User: How can a small protein grip a surface where oily side chains lie among both positive and negative charges? The target is a GIY-YIG domain-containing protein, and the design is an 89-residue minibinder.

Target: MQKKGFTYILFNKKNGTLYVGVTSDLKKRVLEHKSKIIPGFTKKYNVDKLGYFEELTSIRFAIEREKKLKRLHRCDKIRLIESVNSEWKDLFELMA

Starting binder: MSVLVELTEEQKELLEIGAKKALEAFKKGEPIVKIKDYEFFILRDEDGFIFQFSRREGIRIKVFALIEVEDVNDLEQAFENFLKSLAEQ

Structure prediction before any mutation:
Amino acid sequence: MQKKGFTYILFNKKNGTLYVGVTSDLKKRVLEHKSKIIPGFTKKYNVDKLGYFEELTSIRFAIEREKKLKRLHRCDKIRLIESVNSEWKDLFELMA
Amino acid sequence: MSVLVELTEEQKELLEIGAKKALEAFKKGEPIVKIKDYEFFILRDEDGFIFQFSRREGIRIKVFALIEVEDVNDLEQAFENFLKSLAEQ
């Protein structure tokens, strides 16, 4: 059984701070961000809303994808988010 | 260049069409093309450009392929090379 991977972009508010991450378990990781148990940037700036995510067939691909997403211009990170989330909702609230 | 899943014949046809349209749109300043549920992006990073072939599945994006180049002018050749590799499957 292949272990899927996810890349994601968190935000705190529209036109606010963005954070790019990678995980094998998206719901668990976003809950960890919301609970503030992960020290660092997202805790410091309250970046805990899910703006965008991608599913990849393996965690290895997701790790490589995350590196590329981090290097995107801010405007293109925003274009990715708005392609699926034009209203800037917290996608975590919509996950099944 | 990374192909993340095996493409169906329909997906290969959409990729060929979408890649051409995305390059044309990018040259006009509009680098996102949507065909059905599929999206074709040309994204900019610090070192170059990334072409993304993906499908919107509700709030989830499934990425099928990524093509990375340093110069946008290399995208046409990268698309041709990629499409040739698919025909050999």

Advisor: It has to cover nonpolar surface while leaving charged groups access to either water or a suitable partner. All structures and binding effects here are computed, not measured. Each variant is compared with the working design, the best one so far.

User: What does Q to Y at binder position 52 do?

Advisor: It is predicted to be strongly deleterious. The binder's Q52, on strand 3, hydrogen-bonds to target R65, and with tyrosine no reliable complex emerges. The large, rigid side chain may fit poorly where the flexible amide sits. The starting sequence remains the working design.

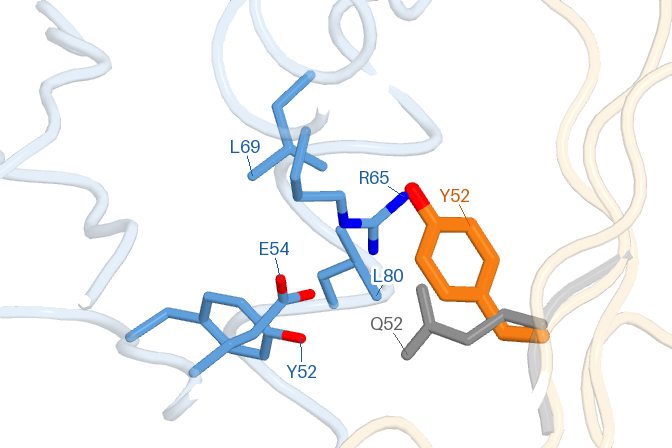
Q to Y at position 52, overlaid on the earlier pose, with the old side chain gray, the new one orange and target Y52, E54, R65, L69 and L80 blue. Throughout, dashed lines are the polar contacts of just the one model drawn; the text counts only contacts that most of the models share.

User: What about D to N at position 47 with I to S at position 59?

Advisor: Predicted binding is weaker, so neither change is kept. Both lie in binder loops: D47 forms a salt bridge with target R71, while I59 rests against target F53, L91, L94 and M95. The variant's placement is uncertain, and either the lost charge or the lost hydrophobic bulk could be responsible.

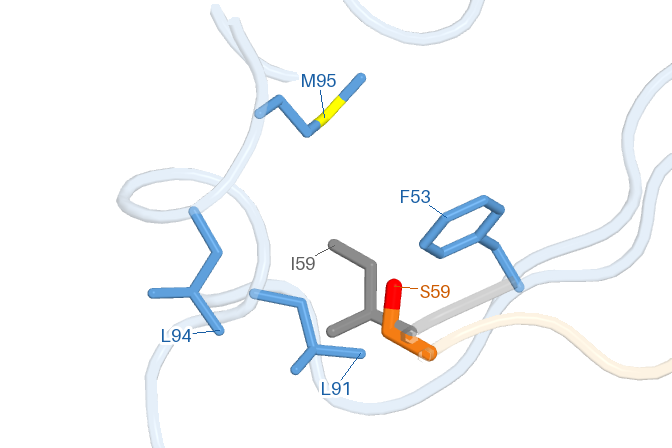
I to S at position 59, with target F53, L91, L94 and M95.

User: And R to K at position 44 with E to P at position 68?

Advisor: The pair brings a large predicted loss and is dropped. Binder R44, on strand 2, hydrogen-bonds through its backbone to target H73 and D76 and forms a salt bridge with D76. Binder E68, on strand 4, pairs with target K68. Lysine may alter the first pairing, while proline removes a charge and can distort a strand, but there is no dependable pose to show either effect.

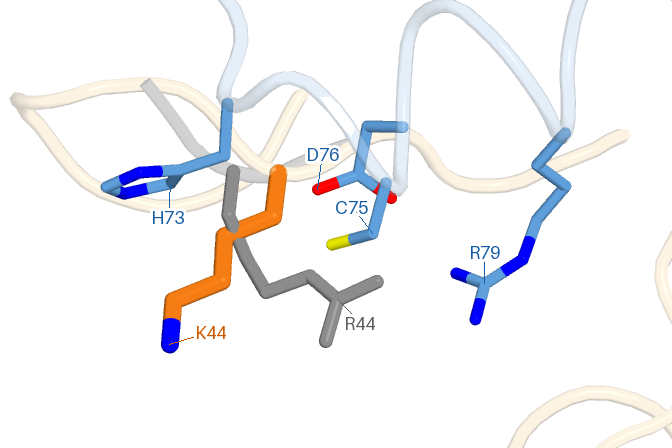
R to K at position 44, with target H73, C75, D76 and R79.

User: How about V to P at position 63 with E to D at position 68?

Advisor: This combination is predicted to be beneficial and becomes the working design. On strand 4, P63 keeps valine's contact with target E54 and adds target L56, while the shorter D68 retains the salt bridge to target K68. Binder K62 also gains a salt bridge with target E55, although some packing against target F61, R79 and M95 disappears. The strand may sit better, but neither change can be credited alone.

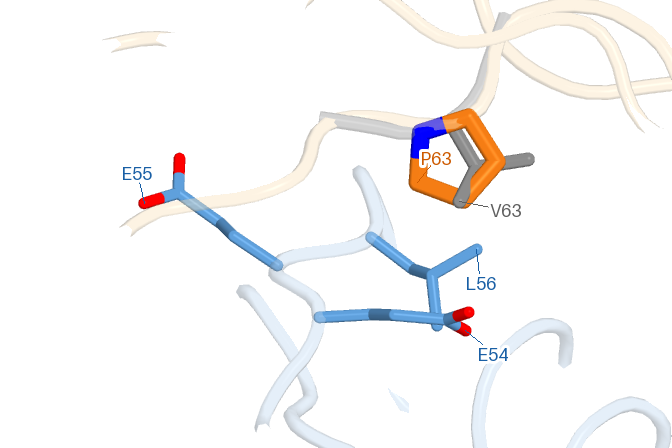
V to P at position 63, with target E54, E55 and L56.

User: What follows from L to K at position 43?

Advisor: It is predicted to diminish binding sharply, so leucine stays. Binder L43, on strand 2, nestles against target L72, D76 and L80, and the lysine variant has no trustworthy pose. Burying a charge between leucines is probably costly, even with an aspartate nearby.

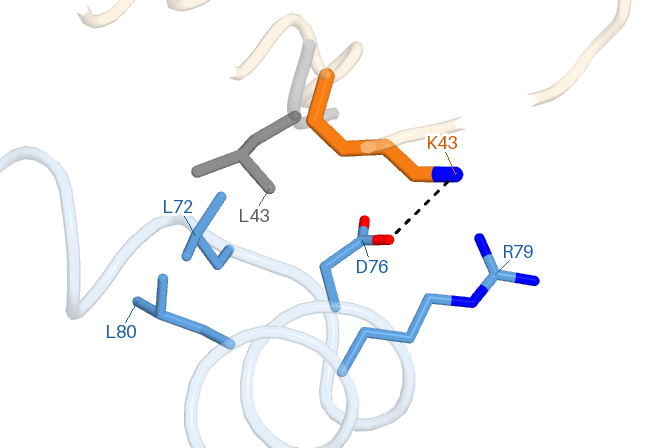
L to K at position 43, with target L72, D76, R79 and L80.

User: Suppose V to L at position 3 comes with R to L at position 44?

Advisor: That variant is expected to be a much weaker binder and is set aside. Its docking is unresolved. Binder V3, in a loop, has no lasting target contact, whereas leucine at 44 cannot supply the salt bridge to target D76. That makes position 44 the likelier cause, though it is not isolated.

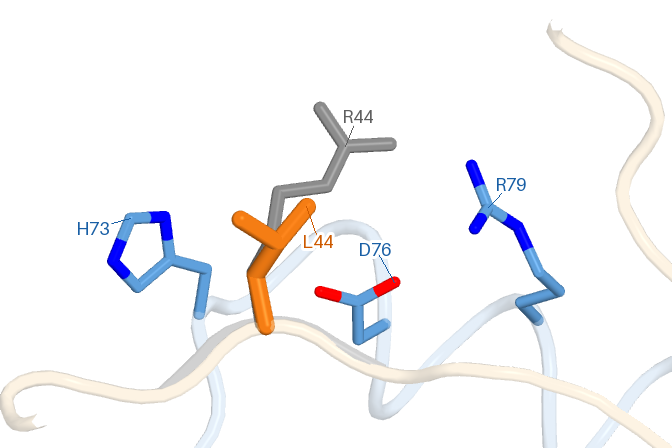
R to L at position 44, with target H73, D76 and R79.

User: What does L to V at position 43 give?

Advisor: A large predicted loss, and leucine is again retained. Valine is nonpolar too, but it is shorter and branches nearer the backbone, so it may fail to reach target L72 and L80. No reliable pose confirms this, but the lysine and valine results together suggest that shape matters as well as oiliness.

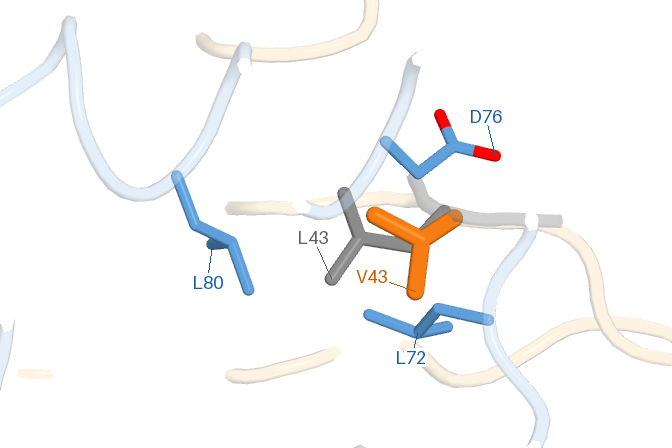
L to V at position 43, with target L72, D76 and L80.

User: And I to S at position 59 by itself?

Advisor: Predicted binding is far weaker, so isoleucine stays. In the working design, I59 covers target F53, L91 and L94; with serine, the binder cannot be placed with confidence. A small hydroxyl side chain is presumably a poor cover for this hydrophobic patch.

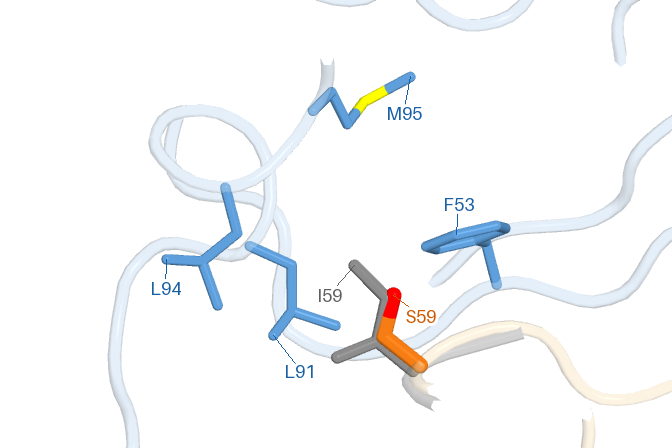
I to S at position 59, beside target F53, L91, L94 and M95.

User: What about S to E at position 2 with Q to F at position 52?

Advisor: Together they are predicted to be deleterious, and neither is kept. Binder position 2, in a loop, has no persistent target contact either way. F52 lies against target E54, R65 and L80 but gives up glutamine's hydrogen bond to R65. The added packing may not repay the loss of a polar partner among these charges.

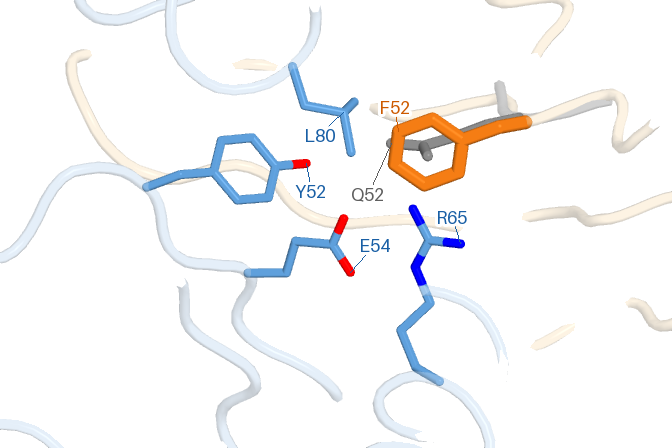
Q to F at position 52, with target Y52, E54, R65 and L80.

User: How does Q to Y at position 52 fare with R to H at position 60?

Advisor: The predicted loss is large, leaving the working design as it is. Binder R60, on strand 4, leans on target F53 and forms a salt bridge with target E55, which a shorter, mostly uncharged histidine would struggle to keep. The variant has no settled pose. Since tyrosine alone gives a large predicted loss in the starting design, histidine's share is unclear.

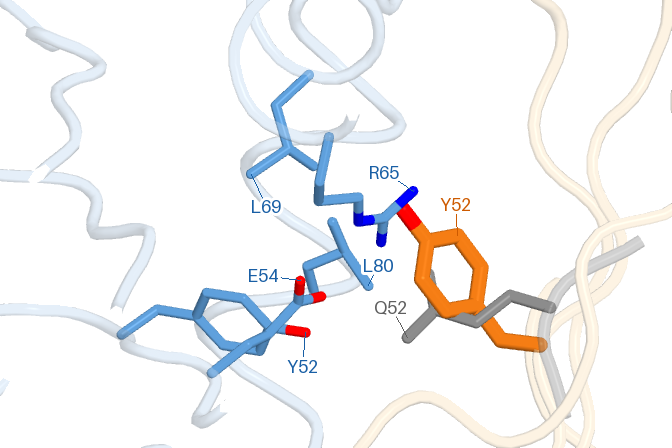
Q to Y at position 52, overlaid on the earlier pose, with target Y52, E54, R65, L69 and L80.

User: And M to Y at position 1 with L to K at position 43?

Advisor: This is expected to be a far weaker binder and is discarded. Binder M1 makes no stable target contact, and the variant's placement is uncertain. Lysine in place of the leucine that meets target L72 and L80 is probably explanation enough, given its effect alone.

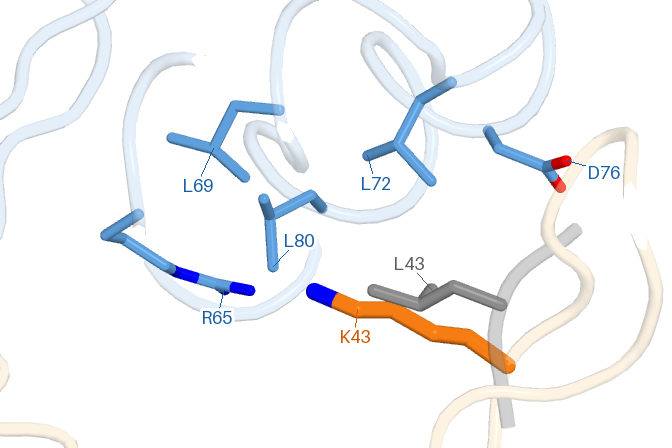
L to K at position 43, with target R65, L69, L72, D76 and L80.

User: What happens with E to D at position 46?

Advisor: The change is predicted to be neutral and is not adopted. Binder E46, in a loop, lies against target R71, and their backbones share a hydrogen bond. D46 only grazes target R71 and H73. The contacts do not explain why this costs so little.

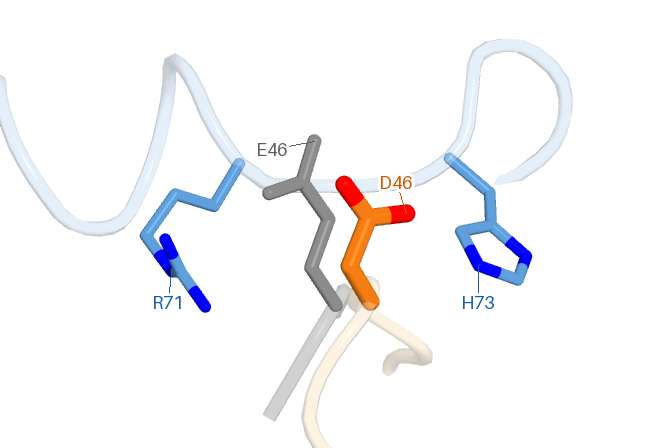
E to D at position 46, with target R71 and H73.

User: What about R to K at position 44 with I to S at position 59?

Advisor: Predicted binding is weaker, so both are dropped. Binder K44 still touches target H73 but lacks arginine's hydrogen bonds and its salt bridge to target D76, while S59 scarcely reaches target F53. Elsewhere, binder V5 gains contact with target T57, but binder E46 loses its backbone bond to target R71 and binder I61 leaves target Y52. Why the loss is milder than with serine alone is unexplained.

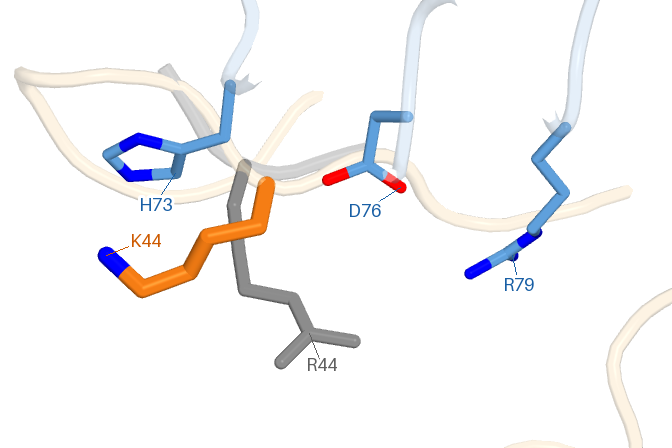
R to K at position 44, with target H73, D76 and R79.

User: And D to S at position 45?

Advisor: It is predicted to boost binding and joins the working design. In this binder loop, D45 touches target R71 and L72. S45 keeps the L72 contact, and binder D47 now settles against R71. A small neutral residue may ease charge crowding beside the binder's E46 and D47, and suit the target's leucine better.

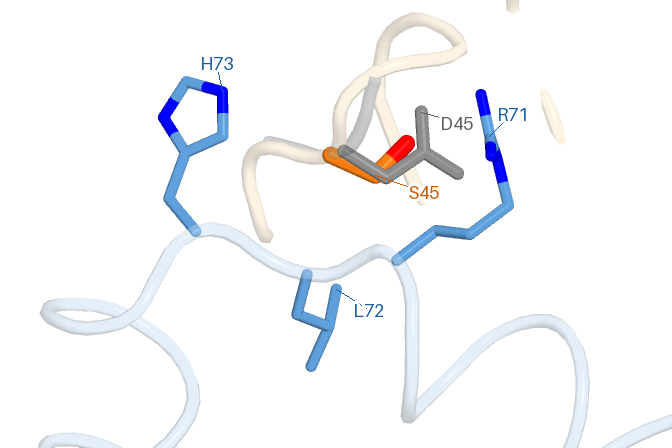
D to S at position 45, with target R71, L72 and H73.

User: What does F to R at position 64 do?

Advisor: Predicted binding is essentially unchanged, and phenylalanine stays. Although the position lies on strand 4 among interface residues, neither side chain holds a contact with the target, which probably explains the tolerance.

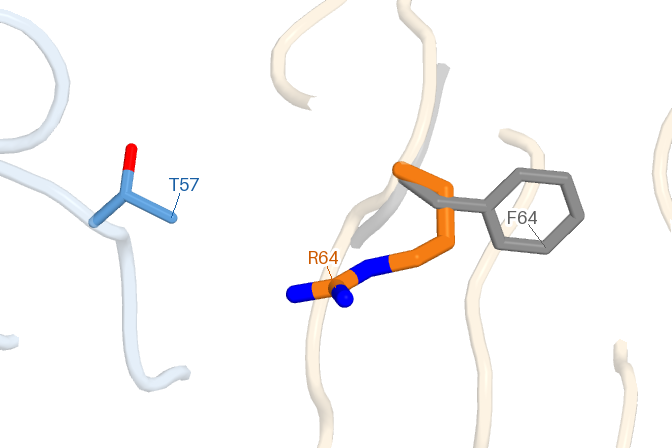
F to R at position 64, with target T57.

User: With S45 in place, what comes of R to K at position 44 and I to S at position 59?

Advisor: They are predicted to be strongly deleterious and are not kept. Here binder K44 preserves the backbone hydrogen bonds to target H73 and D76, but loses the D76 salt bridge. S59 merely brushes target F53 and L91, and binder K62 loses its salt bridge to target E55. Those backbone bonds apparently cannot make up for the missing side-chain interactions.

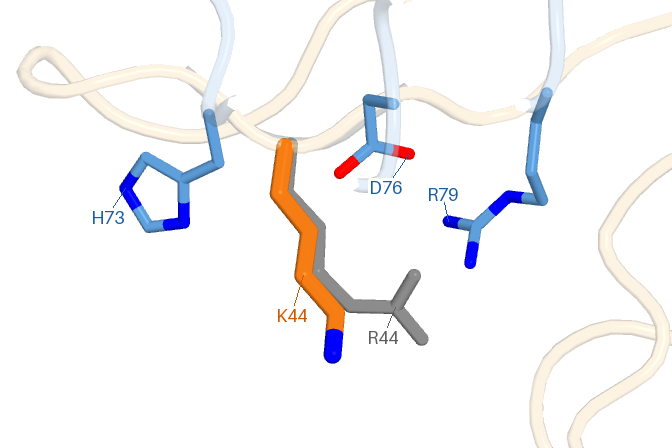
R to K at position 44, beside target H73, D76 and R79.

User: How about I to Y at position 32?

Advisor: That gives a predicted gain and is carried forward. From its binder loop, I32 hardly reaches target S83, whereas Y32 rests against it. Binder F41 also picks up contact with target R79. The longer aromatic side chain plausibly fills space beside this target helix.

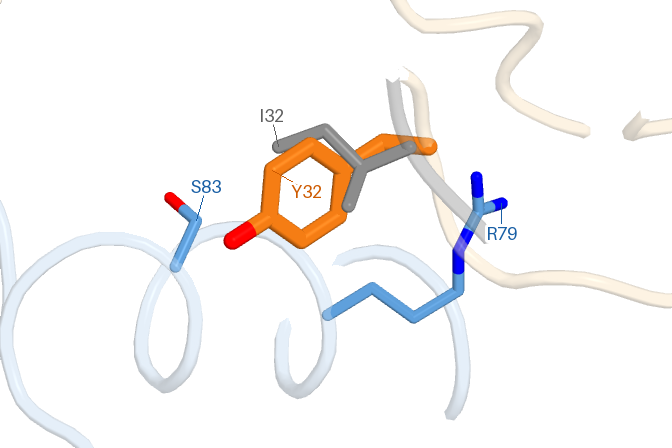
I to Y at position 32, with target R79 and S83.

User: And K to L at position 62 with V to I at position 72?

Advisor: The pair is predicted to be neutral, so the working design stands. Binder L62 still touches target E55, without the salt bridge, and binder position 72, in helix 2, has no regular target contact. Hydrogen bonds from binder E39 to target S83 and from binder Q52 to target Y52 and E54 also disappear. These polar links may contribute little overall.

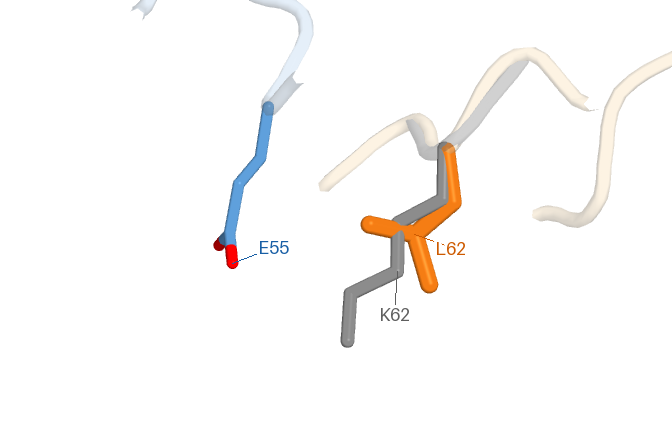
K to L at position 62, with target E55.

User: What about E to L at position 39 with F to I at position 79?

Advisor: Predicted binding is stronger, and both changes enter the working design. On strand 2, E39 hydrogen-bonds to target S83, while L39 only skims target S83 and V84. Binder position 79, in helix 2, makes no sustained target contact either way. Binder R56 and I61 gain hydrogen bonds to the backbones of target V84 and F53, respectively, while binder F41 loses target R79 and binder Q52 loses its bonds to target Y52 and E54. A subtle reseating may be responsible, with neither change isolated.

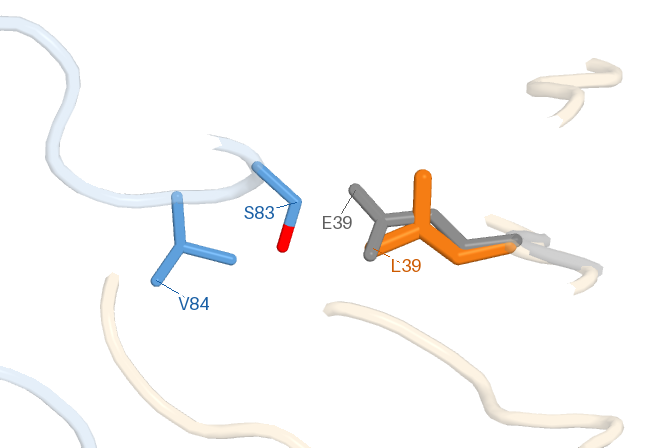
E to L at position 39, with target S83 and V84.

User: Which design comes out best overall?

Advisor: The one carrying Y32, L39, S45, P63, D68 and I79, which is expected to be a much stronger binder than the start and has a confidently modelled interface.

Its sequence: MSVLVELTEEQKELLEIGAKKALEAFKKGEPYVKIKDYLFFILRSEDGFIFQFSRREGIRIKPFALIDVEDVNDLEQAIENFLKSLAEQ

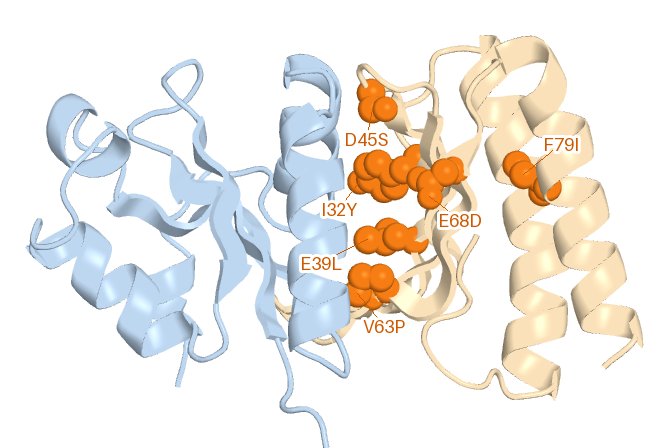
The whole final complex, with the target pale blue, the binder pale orange and side chains that differ from the start as orange spheres.

User: So what does this target want from a binder?

Advisor: The predictions favor well-fitted hydrophobic anchors: leucine at binder position 43 against target L72 and L80, and isoleucine at 59 against target F53, L91 and L94. Binder I61 pairs its backbone with the target strand at F53 and E55, though no variant tests it.

Around these anchors, they favor glutamine at 52 facing target R65 and, judging only from combined changes, arginine at 44 facing target D76 and proline at 63 together with aspartate at 68. A small neutral serine suits binder position 45, and tyrosine suits 32. Binder positions 46, 62 and 64 tolerate the replacements tried.

The predictions argue against a charged or shortened side chain at binder position 43, a small polar one at 59 and an aromatic ring at 52. Less certainly, they also argue against replacing the binder's R44 or putting proline at 68.